Worked Problems: Mutations in a Minibinder for a 2'-5' RNA Ligase Family Protein

Target, a 2'-5' RNA ligase family protein from an unclassified Salinibacterium: MTSGRFTVSALLEPASDFSHNRWPLHLTVVGNFVLEGCTYDVSEFLVDVTASHPPLTLLCGQDAWLAGDSLVTRIEPNVALTELHRELCHGLLLLGARFEASVQIMQHFAPHVAVQKTARLREGDVLKVGQLALIDRAAGWDPTSHEIIARGELQDLAALR
Starting binder, a 93-residue minibinder: SLRRYRRLAAKANVQFYRELRYLAAQGVDDPASVANREAAFAEIAAEILAGPPPVIVGRARVRDPDGRLVPAEIRVTIDPDDHVTATVELLDR

The target site is mostly helical. One stretch runs from Tyr40 to Ser52 and carries the acids Asp41, Glu44 and Asp48 beside the greasy Phe45 and Val49. Another runs from Arg86 to Leu95 and includes Glu87, His90, Gly91 and Leu94. Cys38, His53, Gly96 and Arg161 add loop contacts at the edges.

The starting binder meets this surface mainly with its first helix. Its Arg3, Arg7 and Lys11 form salt bridges with target acids, Arg6 and Asn13 lie against target leucines, and Glu19 pairs with target Arg161. The second helix adds Glu38, facing target Arg86, and Phe41, against target His90.

The structures are models, and every effect on binding described here is a computed interface score, not a laboratory result. Each variant is compared with the incumbent, the best design so far, which at first is the starting binder.

1. Problem: Does the R3K, R18L variant weaken or strengthen the predicted association of the binder with the target? Solution: It weakens it, by a wide margin in the prediction, so the incumbent stays. In the incumbent, Arg3 touches target Cys38 and pairs with Asp41, while Arg18 hydrogen-bonds to the backbone of Asp48 and rests on Ser52. The variant has no reliable modelled pose, so its new contacts cannot be read. Leucine cannot replace arginine's hydrogen bond, which may be part of the loss.

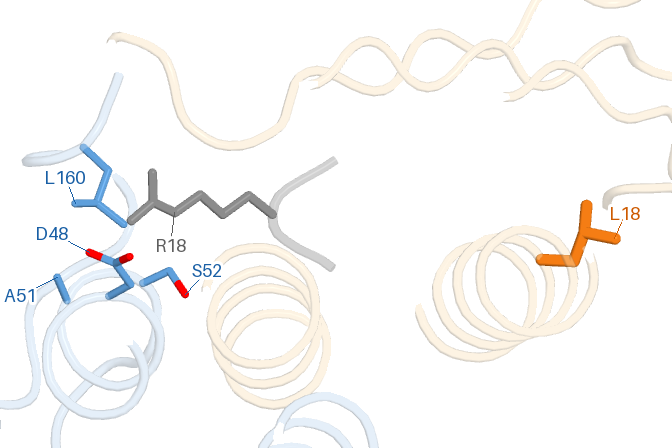
R18L near target Asp48, Ala51, Ser52 and Leu160, with the old side chain gray, the new one orange, target residues blue, and the variant laid onto the earlier design's pose. In every panel, a dashed line is a polar contact in that particular model; the discussion ignores those that don't recur across predictions.

2. Problem: Is the R6Y, K11R variant predicted to strengthen or weaken binding to the target? Solution: Predicted to weaken it, and severely; the incumbent is unchanged. Arg6 lies along target Leu94 and Leu95, and Lys11 forms salt bridges with Glu44 and Asp48. Again the model settles on no trustworthy pose. K11R keeps the positive charge whereas R6Y removes one near an acidic surface, so R6Y is the likelier culprit, though the pair is not separated.

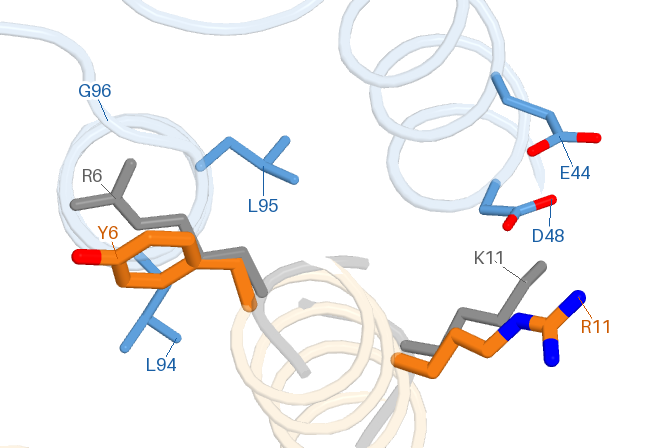
R6Y and K11R near target Glu44, Asp48, Leu94, Leu95 and Gly96.

3. Problem: Is the R18M, E19Q variant worse at predicted binding than the incumbent? Solution: Yes, far worse, and the incumbent remains. Arg18 contacts target Asp48 and Ser52, as before, and its neighbor Glu19 forms a salt bridge with target Arg161. No dependable pose shows what replaces them. Both mutations swap a charged side chain for a neutral one, which probably costs polar pairing, but their shares cannot be told apart.

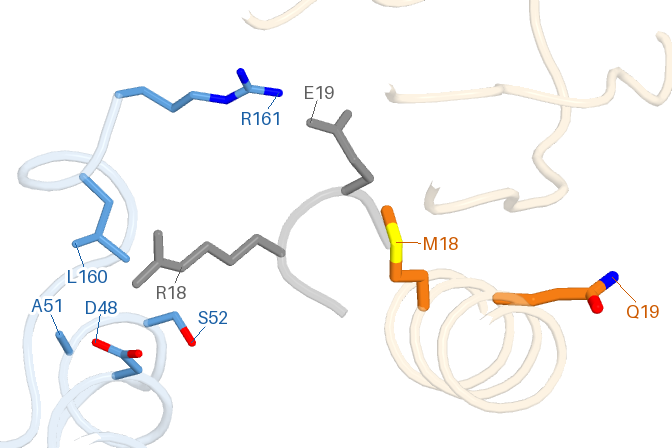
R18M and E19Q near target Asp48, Ala51, Ser52, Leu160 and Arg161, laid onto the earlier design's pose.

4. Problem: Does the A42L, L49D variant weaken or strengthen the predicted association? Solution: It weakens it, again by a large predicted margin, so nothing is carried forward. Both positions are in the second helix, and neither makes a steady contact with the target in the incumbent. The contacts therefore do not explain the result. One possibility is that a charged aspartate in place of a greasy leucine upsets the binder's own packing.

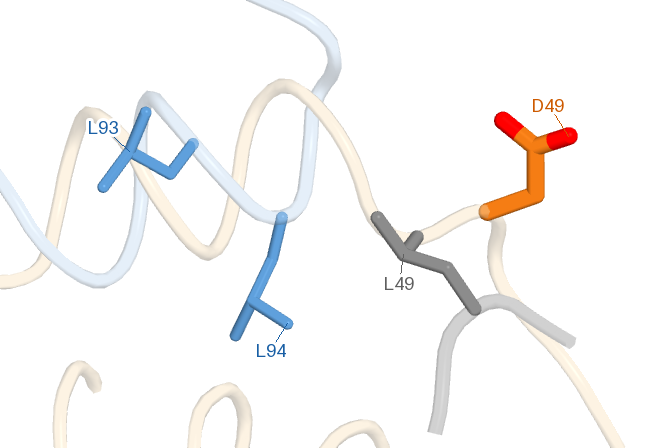
L49D near target Leu93 and Leu94, laid onto the earlier design's pose.

5. Problem: Is the N13H, Y22W variant predicted to strengthen or weaken binding? Solution: Predicted to strengthen it, by a wide margin, and this variant becomes the incumbent. Asn13 touches only target Leu94. His13 reaches Phe45, Glu87, His90, Gly91 and Leu94, and hydrogen-bonds to the backbone of Glu87 and Gly91. Trp22 stays against Arg161, just as Tyr22 does. The larger aromatic ring at 13 plausibly fills the site better, but no variant here tests it without Y22W.

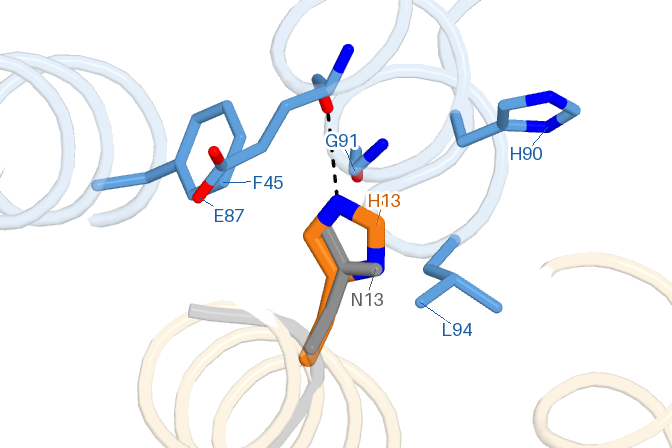
N13H near target Phe45, Glu87, His90, Gly91 and Leu94.

6. Problem: Is the A10R, E19F variant worse at predicted binding than the incumbent? Solution: Yes, far worse; the incumbent with His13 and Trp22 stays. Ala10 is a small residue resting on target Leu95, and Glu19 pairs with Arg161. The variant's pose is too uncertain to show new contacts. Phenylalanine has no charge to offer Arg161, and arginine is much bulkier than alanine, so either change could contribute.

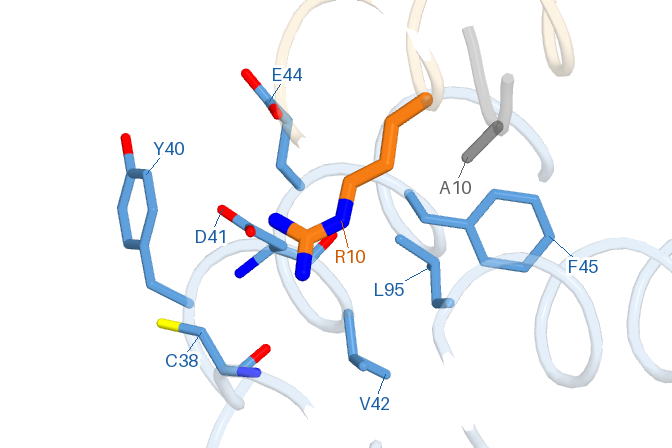
A10R near target Cys38, Tyr40, Asp41, Val42, Glu44, Phe45 and Leu95, laid onto the earlier design's pose.

7. Problem: Does the Y17M, R37M variant weaken or strengthen the predicted association? Solution: It strengthens it, clearly though less dramatically than N13H with Y22W, and it becomes the incumbent. Tyr17 and Met17 both lie against target Glu87, while residue 37, in the second helix, has no steady target contact in either form. Lys11 regains a salt bridge with Asp48, but Glu38 gives up its contacts with His90. These mixed changes do not fully explain the gain.

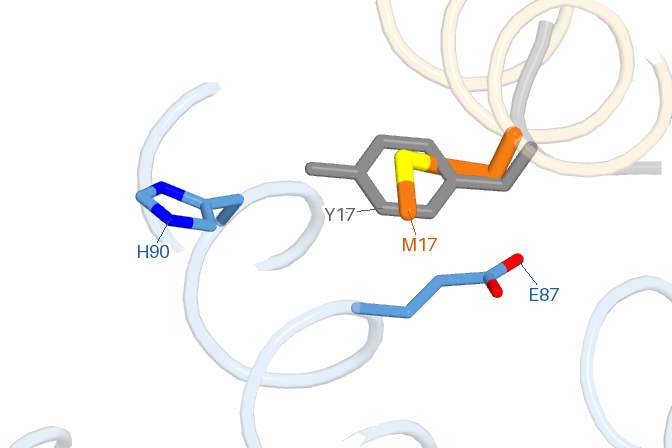
Y17M near target Glu87 and His90.

8. Problem: Is the R7E, W22E variant predicted to strengthen or weaken binding? Solution: Predicted to weaken it, by a large margin, leaving the incumbent in place. Arg7 sits against target Asp41 and forms a salt bridge with Glu44; Trp22 covers Arg161. No firm pose emerges for the variant. Glutamate at 7 would bring negative charge toward two target acids, so repulsion is a reasonable inference, although W22E changes at the same time.

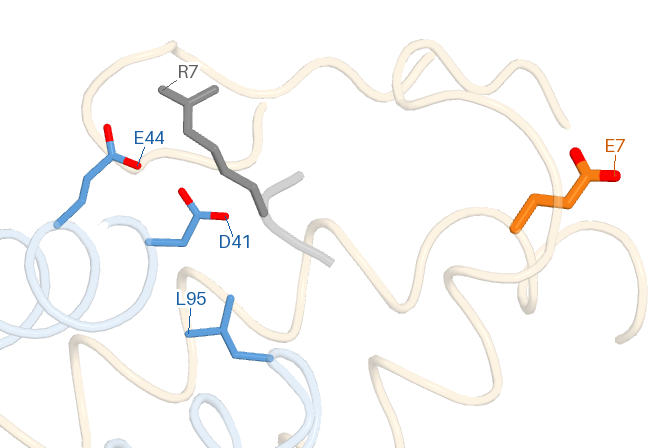
R7E near target Asp41, Glu44 and Leu95, laid onto the earlier design's pose.

9. Problem: Is the H13Y, P65A variant worse at predicted binding than the incumbent? Solution: No, they're comparable, and the incumbent is kept. His13 touches target Phe45, Glu87, Gly91 and Leu94 and hydrogen-bonds to the backbone of Glu87 and Gly91. Tyr13 loses those hydrogen bonds and Phe45 but gains His90. Residue 65, in a loop, has no steady target contact. An aromatic ring at 13 may be enough to hold much of this surface.

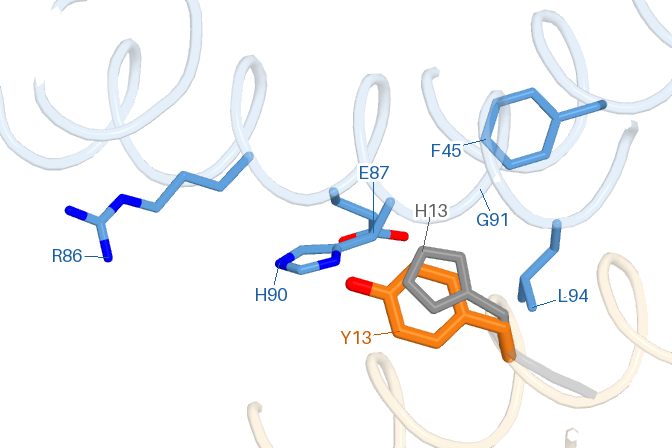
H13Y near target Phe45, Arg86, Glu87, His90, Gly91 and Leu94.

10. Problem: Does the R3D, R6Y variant weaken or strengthen the predicted association? Solution: It weakens it, very markedly in the prediction; the incumbent stands. Arg3 touches target Cys38 and pairs with Asp41, while Arg6 lies over Leu94, Leu95 and Gly96. The modelled pose is unreliable. Aspartate at 3 would set like charge near Asp41, a likely penalty, but R6Y may contribute as well.

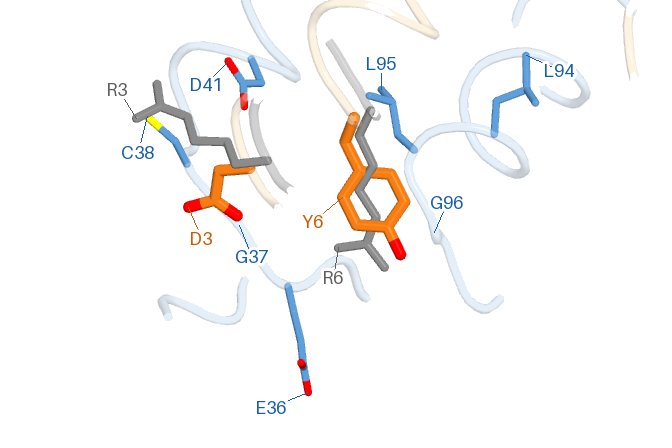
R6Y and R3D near target Glu36, Gly37, Cys38, Asp41, Leu94, Leu95 and Gly96.

11. Problem: Is the A9L, L49Y variant predicted to strengthen or weaken binding? Solution: Predicted to weaken it, by a wide margin, so the incumbent is unchanged. Residue 9 touches target Leu94 before and after, and residue 49 only grazes it in both forms. The losses lie elsewhere: Arg3 leaves the side of Asp41, Arg6 leaves Leu94 and Arg18 leaves Ser52. The added bulk may nudge the helix out of place, though Val14 gains Val49.

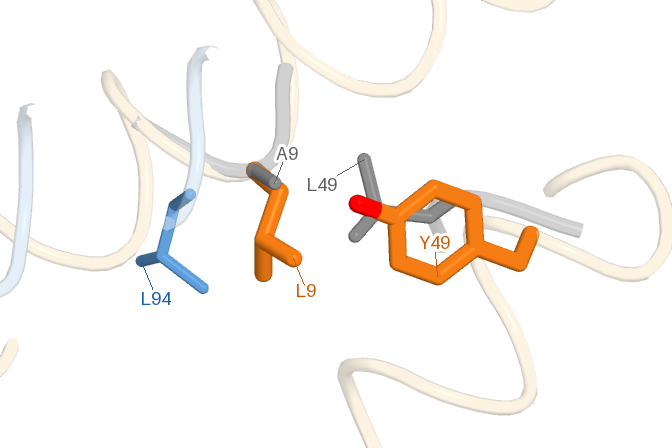
A9L and L49Y near target Leu94.

12. Problem: Is the A10V, M17Q variant worse at predicted binding than the incumbent? Solution: No, they're comparable, and the incumbent is retained. Ala10 touches target Leu95; Val10 adds Phe45 and Gly91. Residue 17 stays against Glu87 as methionine or glutamine. Against the gain at 10, Arg6 loses Gly96 and Lys11 loses its salt bridge with Asp48. Valine is only modestly larger than alanine, which may be why the site accepts it.

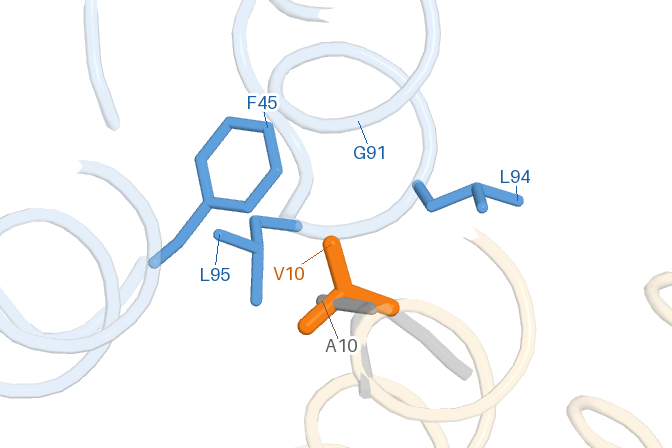
A10V near target Phe45, Gly91, Leu94 and Leu95.

13. Problem: Does the R7H, H13S variant weaken or strengthen the predicted association? Solution: It weakens it, plainly but not drastically, and the incumbent stays. His7 keeps contact with target Asp41 but replaces the salt bridge to Glu44 with a hydrogen bond. Ser13 keeps none of His13's contacts and makes only a hydrogen bond to His90. Lys11 also loses its salt bridges with Glu44 and Asp48. Serine is probably too small to cover the surface histidine does.

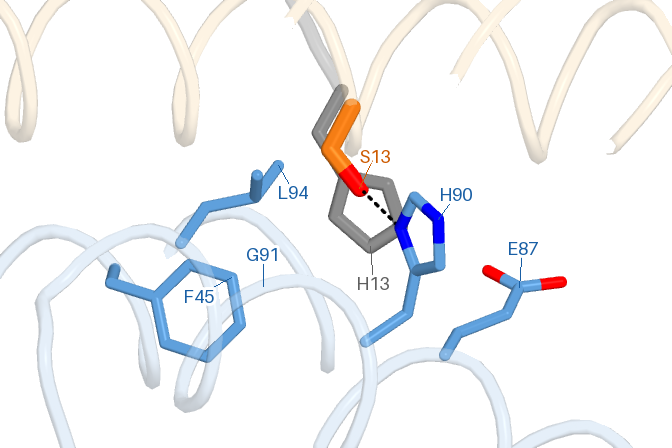
H13S near target Phe45, Glu87, His90, Gly91 and Leu94.

14. Problem: Is the R6E, V88A variant predicted to strengthen or weaken binding? Solution: Predicted to weaken it, by a clear but not extreme amount; nothing is carried forward. Glu6 still touches target Leu94 and Leu95 but not Gly96, while Arg3 loses both Cys38 and its salt bridge with Asp41. Residue 88, in the third strand, merely brushes Arg161 in either form. The reversed charge at 6 is a poor match for an acidic neighborhood, which may underlie the drop.

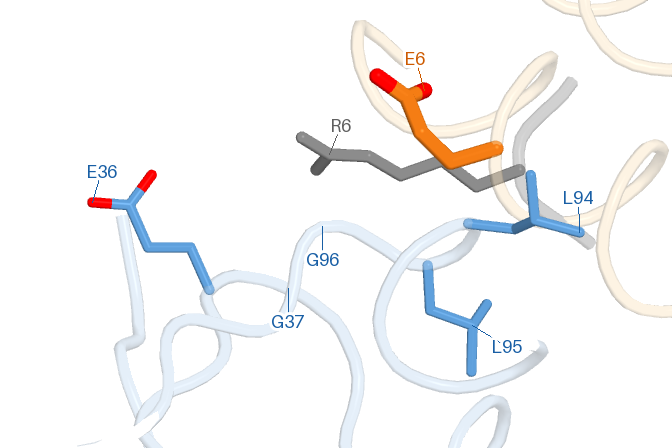
R6E near target Glu36, Gly37, Leu94, Leu95 and Gly96.

15. Problem: Is the V14L, R18E variant worse at predicted binding than the incumbent? Solution: Yes, far worse, and the incumbent holds. Val14 touches target Phe45 and Asp48, whereas Leu14 touches Asp48 and Val49. Arg18 rests on Ser52, and Glu18 hydrogen-bonds to it instead. Meanwhile His13 loses Phe45 and both backbone hydrogen bonds. Glutamate adds negative charge near Asp48, a plausible source of strain, but V14L could also matter.

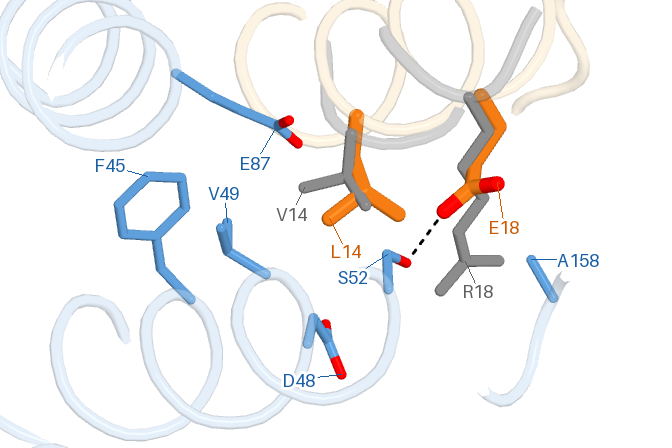
V14L and R18E near target Phe45, Asp48, Val49, Ser52, Glu87 and Ala158.

16. Problem: Does the R6M, R7K variant weaken or strengthen the predicted association? Solution: It weakens it, to a plain degree, so the incumbent stays. Met6 keeps target Leu95 but loses Leu94 and Gly96. Lys7 forms salt bridges with both Asp41 and Glu44, yet Arg3 no longer touches Asp41 and Lys11 loses Asp48. Because R7K preserves the charge, the loss of charge and contact at 6 is a likelier cause, though unproven.

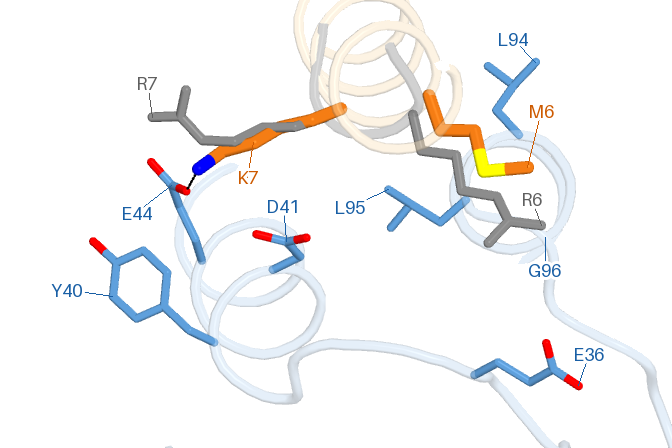
R6M and R7K near target Glu36, Tyr40, Asp41, Glu44, Leu94, Leu95 and Gly96.

The best design overall is the incumbent carrying N13H, Y17M, Y22W and R37M, predicted to bind far better than the starting binder.

Final binder: SLRRYRRLAAKAHVQFMRELRWLAAQGVDDPASVANMEAAFAEIAAEILAGPPPVIVGRARVRDPDGRLVPAEIRVTIDPDDHVTATVELLDR

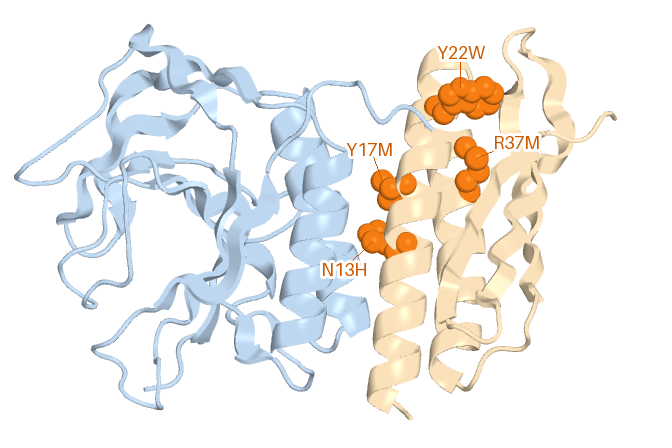
The whole final complex, with the target pale blue, the binder pale orange, and the side chains that differ from the start shown as orange spheres.

What this target wants from a binder

The predictions favor a first helix that carries positive charge toward the target's acids. Arg3, Arg6 and Arg7 serve Asp41, Glu44 and the nearby leucines, and every replacement tried at these positions comes with a predicted loss. Each was tested alongside another mutation, so the cost of any single change stays uncertain. Lys11 belongs to the same charged face, but only arginine was tried there. Arg18 also looks worth keeping: leucine, methionine and glutamate all appear in variants predicted to be far worse.

Position 13 sits at the center and favors an aromatic side chain. Histidine arrives with the largest predicted gain, tyrosine is comparable, and serine appears in a weaker variant. At 17, methionine accompanies a gain and glutamine seems tolerated.

Near target Arg161, the predictions favor Glu19 for its charge and an aromatic residue at 22. Arg21, which reaches Ser52, His53 and Glu87, and Glu38, which pairs with Arg86, are never mutated, so their value is inferred from contacts alone.

Where the helix lies close to the target, modest size is the safer choice: alanine at 9, alanine or valine at 10, and valine at 14. Above all, avoid negative charge facing Asp41, Glu44 and Asp48, and be wary of changes in the second helix at 42 and 49, where variants fall sharply even with little or no target contact.